Editing a minibinder against a PspA/IM30 family protein

The target, a PspA/IM30 family protein, has this sequence: MTMPQMQQAISTLRLLLASVRAKDEELEALARQFRRQLERAPRYAIQGGNSLDTTLNLMGEIQERLDDVEAQRKHLAAVQRQAEAELVALNITERISQAKAELSCLKASRTAGELVDEARIAELERFISDASLRAGEAITDNFNARRL

The starting binder has this sequence: DDDDDEISFIVFIVLGSSISIIKELLAFSDDDEENDFLKEQLKELAALFFEFIRENGDDDDEEEVREAIDEILDD

Backbone model:
């Protein structure tokens, strides 16, 4: 995968994450509205001349809708965590690709007989090894959390 | 090179999981405008995924992913 293609994937995931956040803000506002309706429901039912049974049914319906909204928000929180972990993994992978490109150039120069910074080569090799592990851990931790 | 295989595996997992995220978001959505936005993002990720599979992957993987994406887009 090329560097421009990696940037496109990162941009797409950022747009998806913004969409997830916007949807949760909408659901949060809806949940607040249902909570206010529950607080007012006994008074509105009495003012409307409704029986106790009608009032309890109305409150039950509103509570059920609130529970549905809160379940959707819990699900979106898991989706948000997954998208965030994927962005972390892709950003690390982009840095690994850059480091590999520099390392390749340095090794080619060394093979050609040029004087190269051996300390930089060792630094890049350590970075690639450490960063590869971190990218795998970011995905693995999120994948396990999603399944739970 | 072992490092290239690990990077390829990470990218493969992330792209497949991102398609799954879009599928989940489409299941939530009743809004035509939101559906159109999500399907557009799916097409962009699918193009990247197919290019990745052509370079590194298995023909069986490509067909499986193509069928899954076509099903989502037809909804």
């Amino acid at each position: 995968m090329t560097m421009p293609q990696m940037q496109q994937a990162i941009s797409t995931l950022r747009l998806l994450l913004a969409s997830v956040r916007a949807k949760d803000e909408e659901l949060e506002a809806l949940a607040r509205q249902f909570r206010r309706q529950l607080e007012r429901a006994p008074r509105y039912a009495i003012q409307g001349g409704n029986s106790l049974d009608t009032t309890l049914n109305l409150m039950g319906e509103i509570q059920e809708r609130l529970d549905d909204v809160e379940a959707q928000r819990k699900h979106l929180a898991a989706v948000q965590r997954q998208a965030e972990a994927e962005l972390v993994a892709l950003n690390i992978t982009e840095r690994i690709s850059q480091a590999k490109a520099e390392l390749s150039c340095l090794k080619a120069s060394r093979t050609a007989g040029e004087l190269v910074d051996e300390a930089r080569i060792a630094e890049l090799e350590r970075f690639i090894s450490d960063a590869s592990l971190r990218a795998g851990e970011a995905i693995t931790d999120n994948f396990n959390a999603r399944r739970l | 090179d072992d490092d290239d295989d690990e990077i390829s595996f990470i990218v493969f997992i992330v792209l497949g999981s991102s398609i799954s995220i879009i599928k989940e978001l489409l299941a939530f959505s009743d809004d035509d405008e939101e559906n159109d936005f999500l399907k557009e993002q799916l097409k962009e990720l699918a193009a990247l995924f197919f290019e990745f599979i052509r370079e590194n992957g298995d023909d069986d993987d490509e067909e499986e992913v193509r069928e899954a994406i076509d099903e989502i887009l037809d909804d």

Every structure and every change in binding described here is a computational prediction, not an observation.

What happens with asparagine in place of Glu24, on the binder's first helix? The variant comes out behind the starting design in the prediction. Glutamate forms a hydrogen bond to the target's His75 and a salt bridge with its Arg146. The shorter, neutral asparagine keeps the hydrogen bond and rests against the target's Val79, but the salt bridge goes, as do hydrogen bonds from the binder's Ser18 and Glu51. Any of these losses may contribute. The starting design remains the incumbent, the best so far, on which each edit is made.

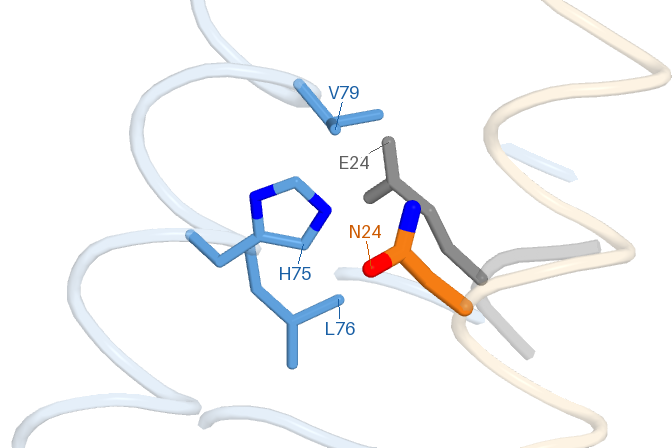
Asparagine in place of Glu24 near the target's His75, Leu76 and Val79, with the old binder laid onto the new pose; in the close-ups the old side chain is gray, the new one orange and the target blue. Only one of the repeated predictions is pictured each time, with dashes for its possible hydrogen bonds; the discussion ignores those that don't recur across predictions.

And tyrosine in place of Phe52, on the second helix? This too falls behind in the prediction. Phenylalanine has no steady partner, and tyrosine only grazes the target's Met1. Contacts shift elsewhere: the binder's Ile7 and Ile13 gain packing, while its Glu6, Ser18 and Ile21 lose interactions. The added hydroxyl appears to offer little in return.

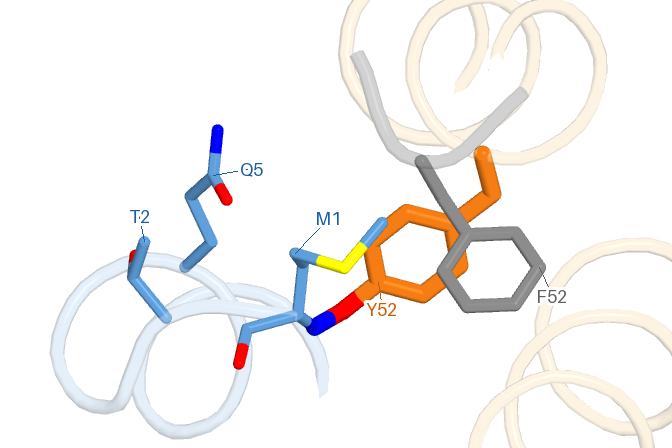
Tyrosine in place of Phe52, with the target's Met1, Thr2 and Gln5.

How does the binder fare with phenylalanine in place of Ser20? The prediction puts it about level with the incumbent, which stays. Serine brushes the target's Arg146, and the ring finds no lasting contact. A larger hydrophobic side chain presumably adds little without a surface to cover.

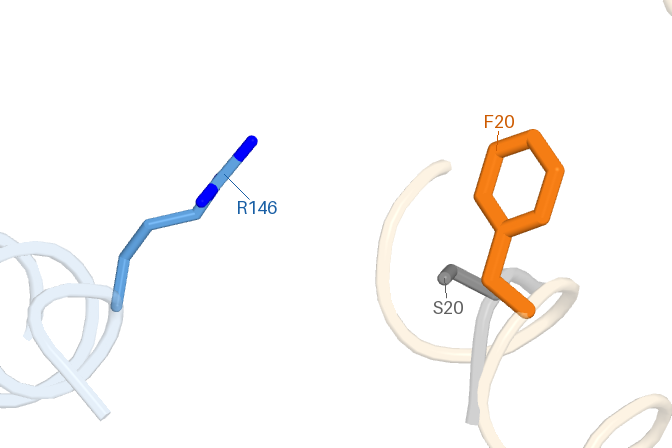
Phenylalanine in place of Ser20, with the target's Arg146.

What about leucine in place of the binder's Phe28? It comes out ahead in the prediction and becomes the incumbent. Phenylalanine lies against the target's Gln72, His75 and Leu76; leucine keeps Gln72 and Leu76 and trades His75 for Lys23. Nearby, the binder's Leu25 gains the target's Ser19, amid gains and losses farther away. The smaller, branched side chain may let this end of the helix settle more closely.

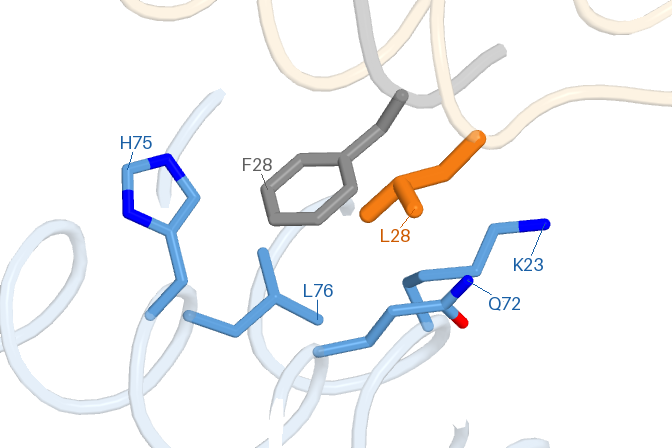
Leucine in place of Phe28, with the target's Lys23, Gln72, His75 and Leu76.

Suppose the binder has glutamine in place of Ile22: what follows? The variant comes out far behind in the prediction. Isoleucine sits against the target's Leu16, whereas glutamine yields no reliable model of the complex, so its contacts are unknown. A polar amide is plausibly a poor partner for that hydrophobic surface.

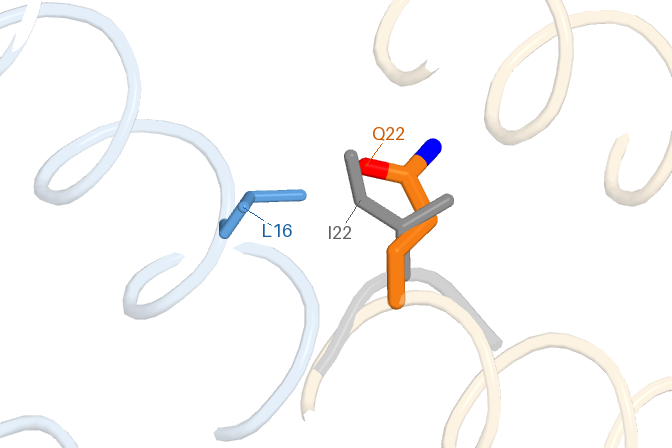
Glutamine in place of Ile22, with the target's Leu16.

What does valine in place of the binder's Ser17 do? In the prediction, it lands behind the incumbent. Serine forms hydrogen bonds with the target's Gln82 and Glu86. Valine touches the same residues but has no hydroxyl to offer, which probably leaves their polar groups less well satisfied.

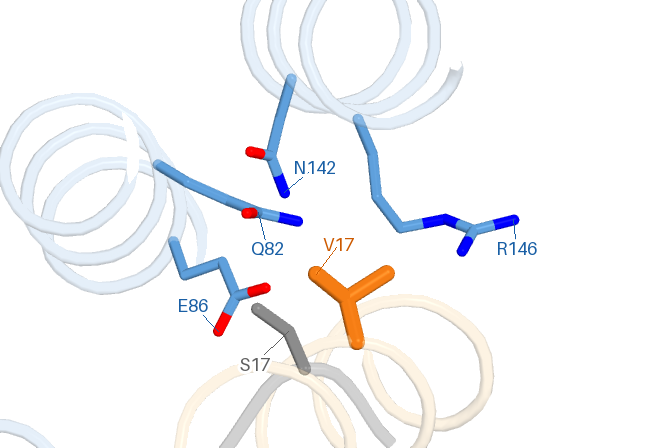
Valine in place of Ser17, with the target's Gln82, Glu86, Asn142 and Arg146.

How about leucine in place of the binder's Val14? The prediction has it coming out behind. Valine nestles against the target's Glu86 and Leu90, and leucine keeps only Leu90; the binder's Ile7 also slips off the target's Thr93. Both side chains are hydrophobic, so shape is the likely issue, with compact valine fitting more snugly.

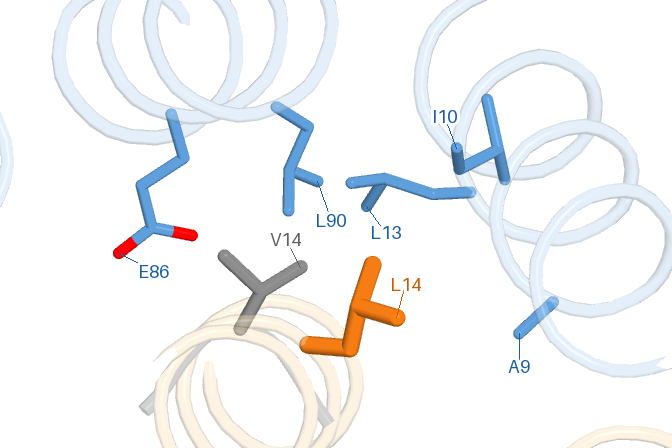
Leucine in place of Val14, with the target's Ala9, Ile10, Leu13, Glu86 and Leu90.

What comes of arginine in place of the binder's Leu25? It ends up far behind in the prediction. Leucine covers the target's Ser19 and Val20, while the arginine variant cannot be placed on the target with confidence. One reasonable inference is that a long, charged side chain is costly to bury here, especially near the target's positive Lys23.

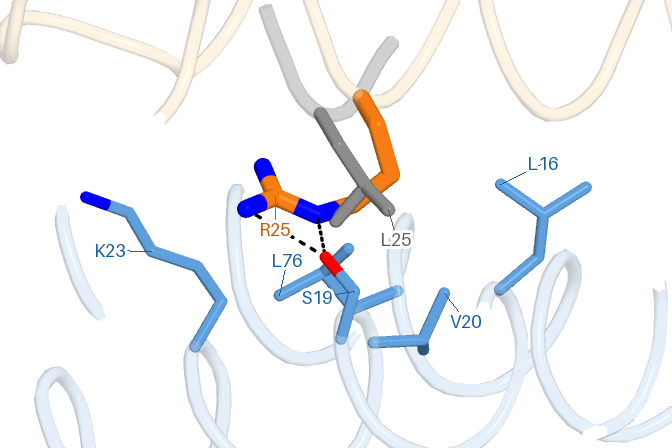
Arginine in place of Leu25, with the target's Leu16, Ser19, Val20, Lys23 and Leu76.

What if the second helix carries both methionine in place of Glu44 and phenylalanine in place of Leu48? Together they come out behind in the prediction. Methionine, like glutamate, only skims the target. Leucine meets the target's Gln5, Gln8 and Ala9, whereas the ring lies against Met1 and Gln5, and the binder's Glu51 loses its hydrogen bond to Gln5. The ring may fit poorly, but the two edits' effects cannot be separated.

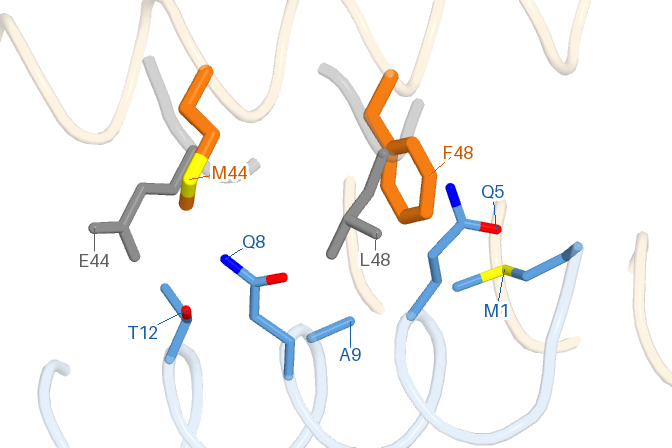
Phenylalanine in place of Leu48 and methionine in place of Glu44, with the target's Met1, Gln5, Gln8, Ala9 and Thr12.

And asparagine in place of the binder's Leu45? The predicted result is roughly a tie, and the incumbent stays. Leucine's packing against the target's Thr12 dwindles to a light touch with asparagine, which suggests that this contact contributes little.

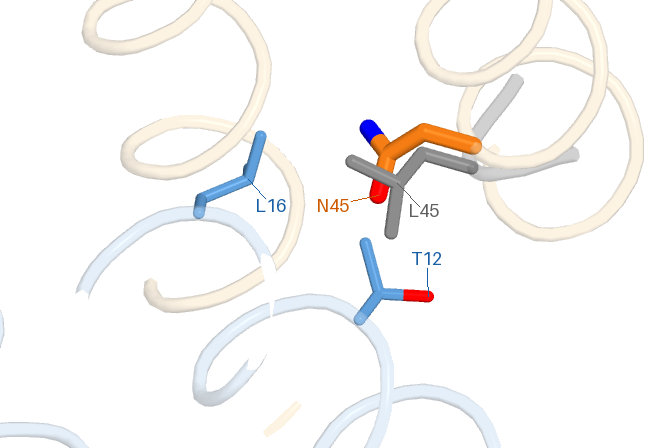
Asparagine in place of Leu45, with the target's Thr12 and Leu16.

What happens with tryptophan in place of the binder's Leu28? This variant comes out behind in the prediction. Tryptophan keeps the target's Gln72 and picks up His75 but gives up Lys23 and Leu76, and the binder's Leu25 leaves the target's Ser19. Leucine has now outdone both aromatic residues here, suggesting that a moderate size suits the site.

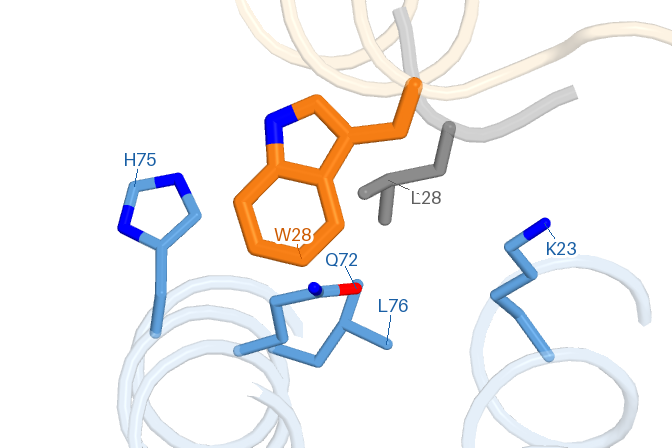
Tryptophan in place of Leu28, with the target's Lys23, Gln72, His75 and Leu76.

How does the binder do with threonine in place of Gly16 and leucine in place of Ile53, one on each helix? The pair comes out ahead in the prediction, and both edits carry forward. Neither position holds a steady target contact before or after, and the binder's Leu45 and Phe52 actually lose packing, so the contacts do not explain the result. Both new residues generally suit a helix better than those they replace and might steady the fold, though neither can be credited alone.

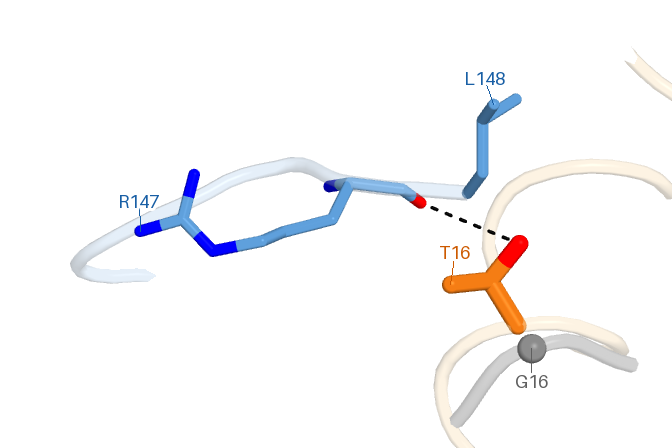
Threonine in place of Gly16, with the target's Arg147 and Leu148.

What about methionine in place of the binder's Ser18? The prediction puts it far ahead, making it the new incumbent. Serine scarcely reaches the target's Leu13 and Leu16; methionine packs against both and against Thr12. Farther along, the binder's Ile10 gains the target's Gly136 while its Ile7 loses Thr93. The long, flexible, nonpolar side chain seems to fill a hydrophobic space that serine leaves open.

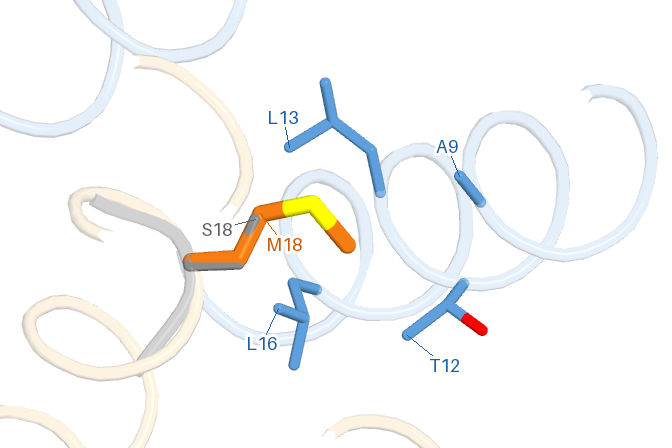
Methionine in place of Ser18, with the target's Ala9, Thr12, Leu13 and Leu16.

What does arginine in place of Gln41, on the second helix, bring? It comes out about even in the prediction and is not kept. Glutamine grazes the target's Thr12 and Leu15, and arginine merely extends that glancing contact to Leu16. None of these offers its charge a partner.

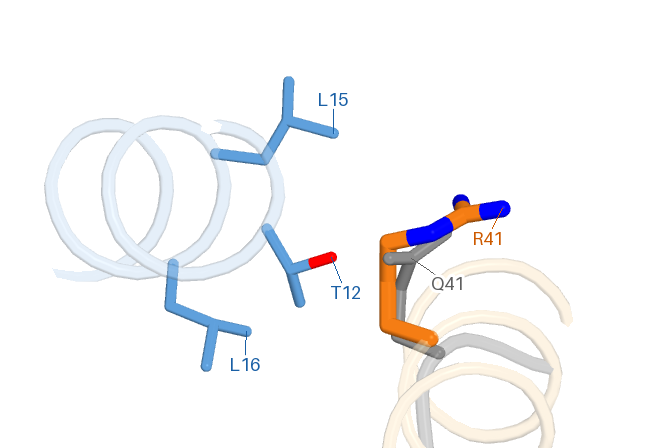
Arginine in place of Gln41, with the target's Thr12, Leu15 and Leu16.

And glutamate in place of the binder's Gln41, together with glutamine in place of its Glu55? Again the prediction shows a draw, leaving the incumbent unchanged. Glutamate settles against the target's Leu15, and Gln55 turns a faint contact with the target's Met1 into a hydrogen bond to its backbone. The binder's Ile10, however, loses the target's Gly136. Position 41 appears to tolerate either charge.

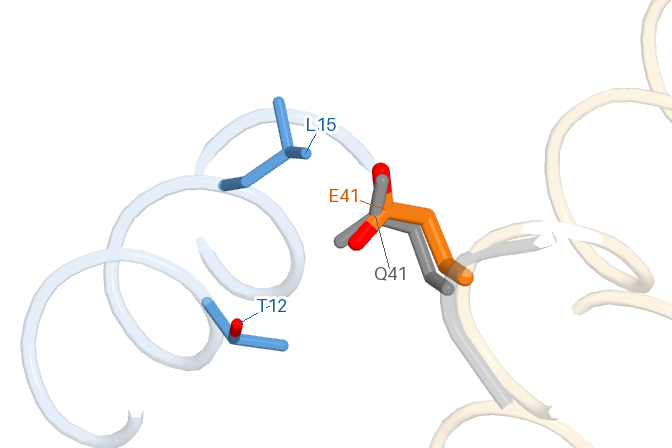
Glutamate in place of Gln41, with the target's Thr12 and Leu15.

What follows from serine in place of the binder's Glu6 and phenylalanine in place of its Glu24? The variant is neither ahead nor behind in the prediction, and the incumbent stays. Position 6 goes from faint contacts to no steady ones. Phenylalanine gives up the hydrogen bond to the target's His75 and the salt bridge with Arg146, and instead covers His75, Leu76 and Val79. Broad packing may compensate in a way the smaller asparagine cannot, although the paired edit leaves this uncertain.

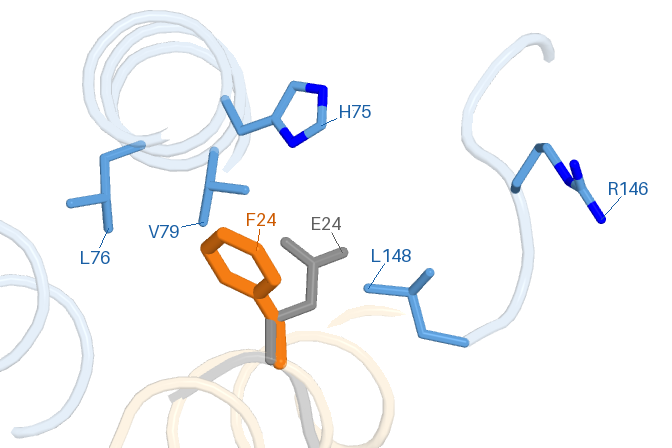
Phenylalanine in place of Glu24, with the target's His75, Leu76, Val79, Arg146 and Leu148.

How about alanine in place of the binder's Glu6, with threonine in place of its Ile7? The two come out level with the incumbent in the prediction and are set aside. Alanine drops glutamate's light contacts around the target's Ser132, and threonine only brushes the target's Ile96, against which isoleucine packs. This end of the helix seems forgiving.

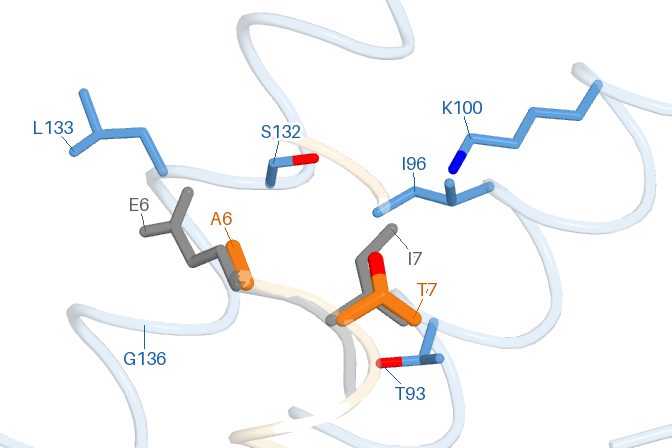
Threonine in place of Ile7 and alanine in place of Glu6, with the target's Thr93, Ile96, Lys100, Ser132, Leu133 and Gly136.

What happens with glutamate in place of the binder's Asp3? The prediction is essentially unchanged, as is the incumbent. Both acids lie loosely near the target's Lys100 and Ser132, and the extra length produces no salt bridge.

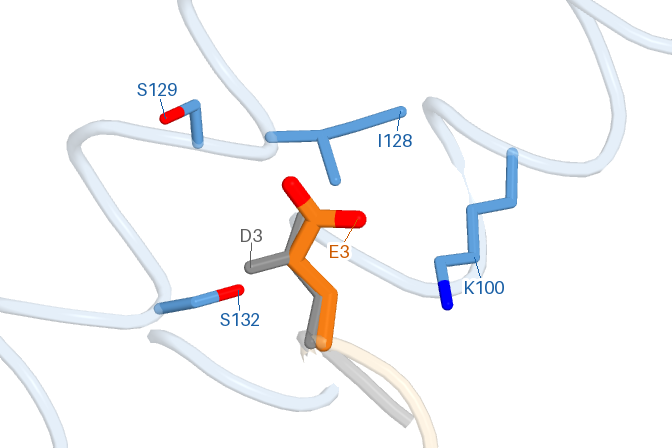
Glutamate in place of Asp3, with the target's Lys100, Ile128, Ser129 and Ser132.

The best design overall carries Thr16, Met18, Leu28 and Leu53. It comes out far ahead of the start in the prediction, with a confidently modelled interface, and its sequence is: DDDDDEISFIVFIVLTSMISIIKELLALSDDDEENDFLKEQLKELAALFFEFLRENGDDDDEEEVREAIDEILDD

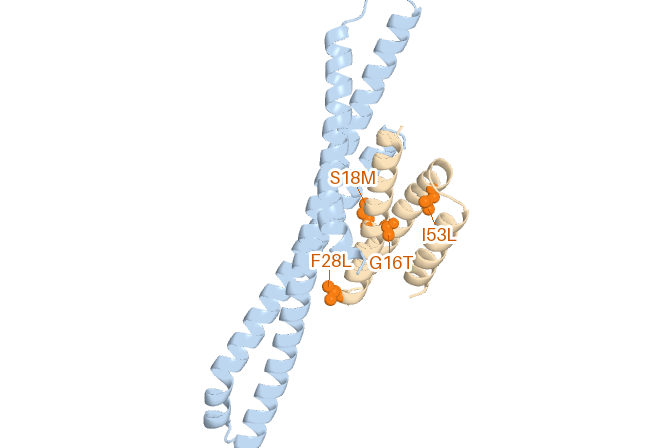
The whole final complex, with the target pale blue, the binder pale orange and the side chains that differ from the start as orange spheres.

So what does this target want from a binder? The predictions favor a first helix with a well-fitted hydrophobic face: compact valine at position 14 against the target's Leu90, methionine at 18 against its Thr12, Leu13 and Leu16, isoleucine at 22 against its Leu16, leucine at 25 over its Ser19 and Val20, and leucine at 28 among its Lys23, Gln72 and Leu76. The binder's Ile10, Ile13 and Ile21 extend that face in the model, but no edit tests them.

Alongside, the predictions favor serine at 17, hydrogen-bonded to the target's Glu86, and glutamate at 24, facing its His75 and Arg146, though phenylalanine may serve there too. The binder's Thr16 and Leu53 are favored as a pair, and its Leu48 is best retained on the evidence of a paired edit. Binder positions 3, 6, 7, 20, 41, 45 and 55 appear tolerant of the edits tried. What the predictions most discourage is a polar or charged side chain at 22 or 25, followed by extra bulk at 14 or 28, valine at 17, asparagine at 24 and tyrosine at 52.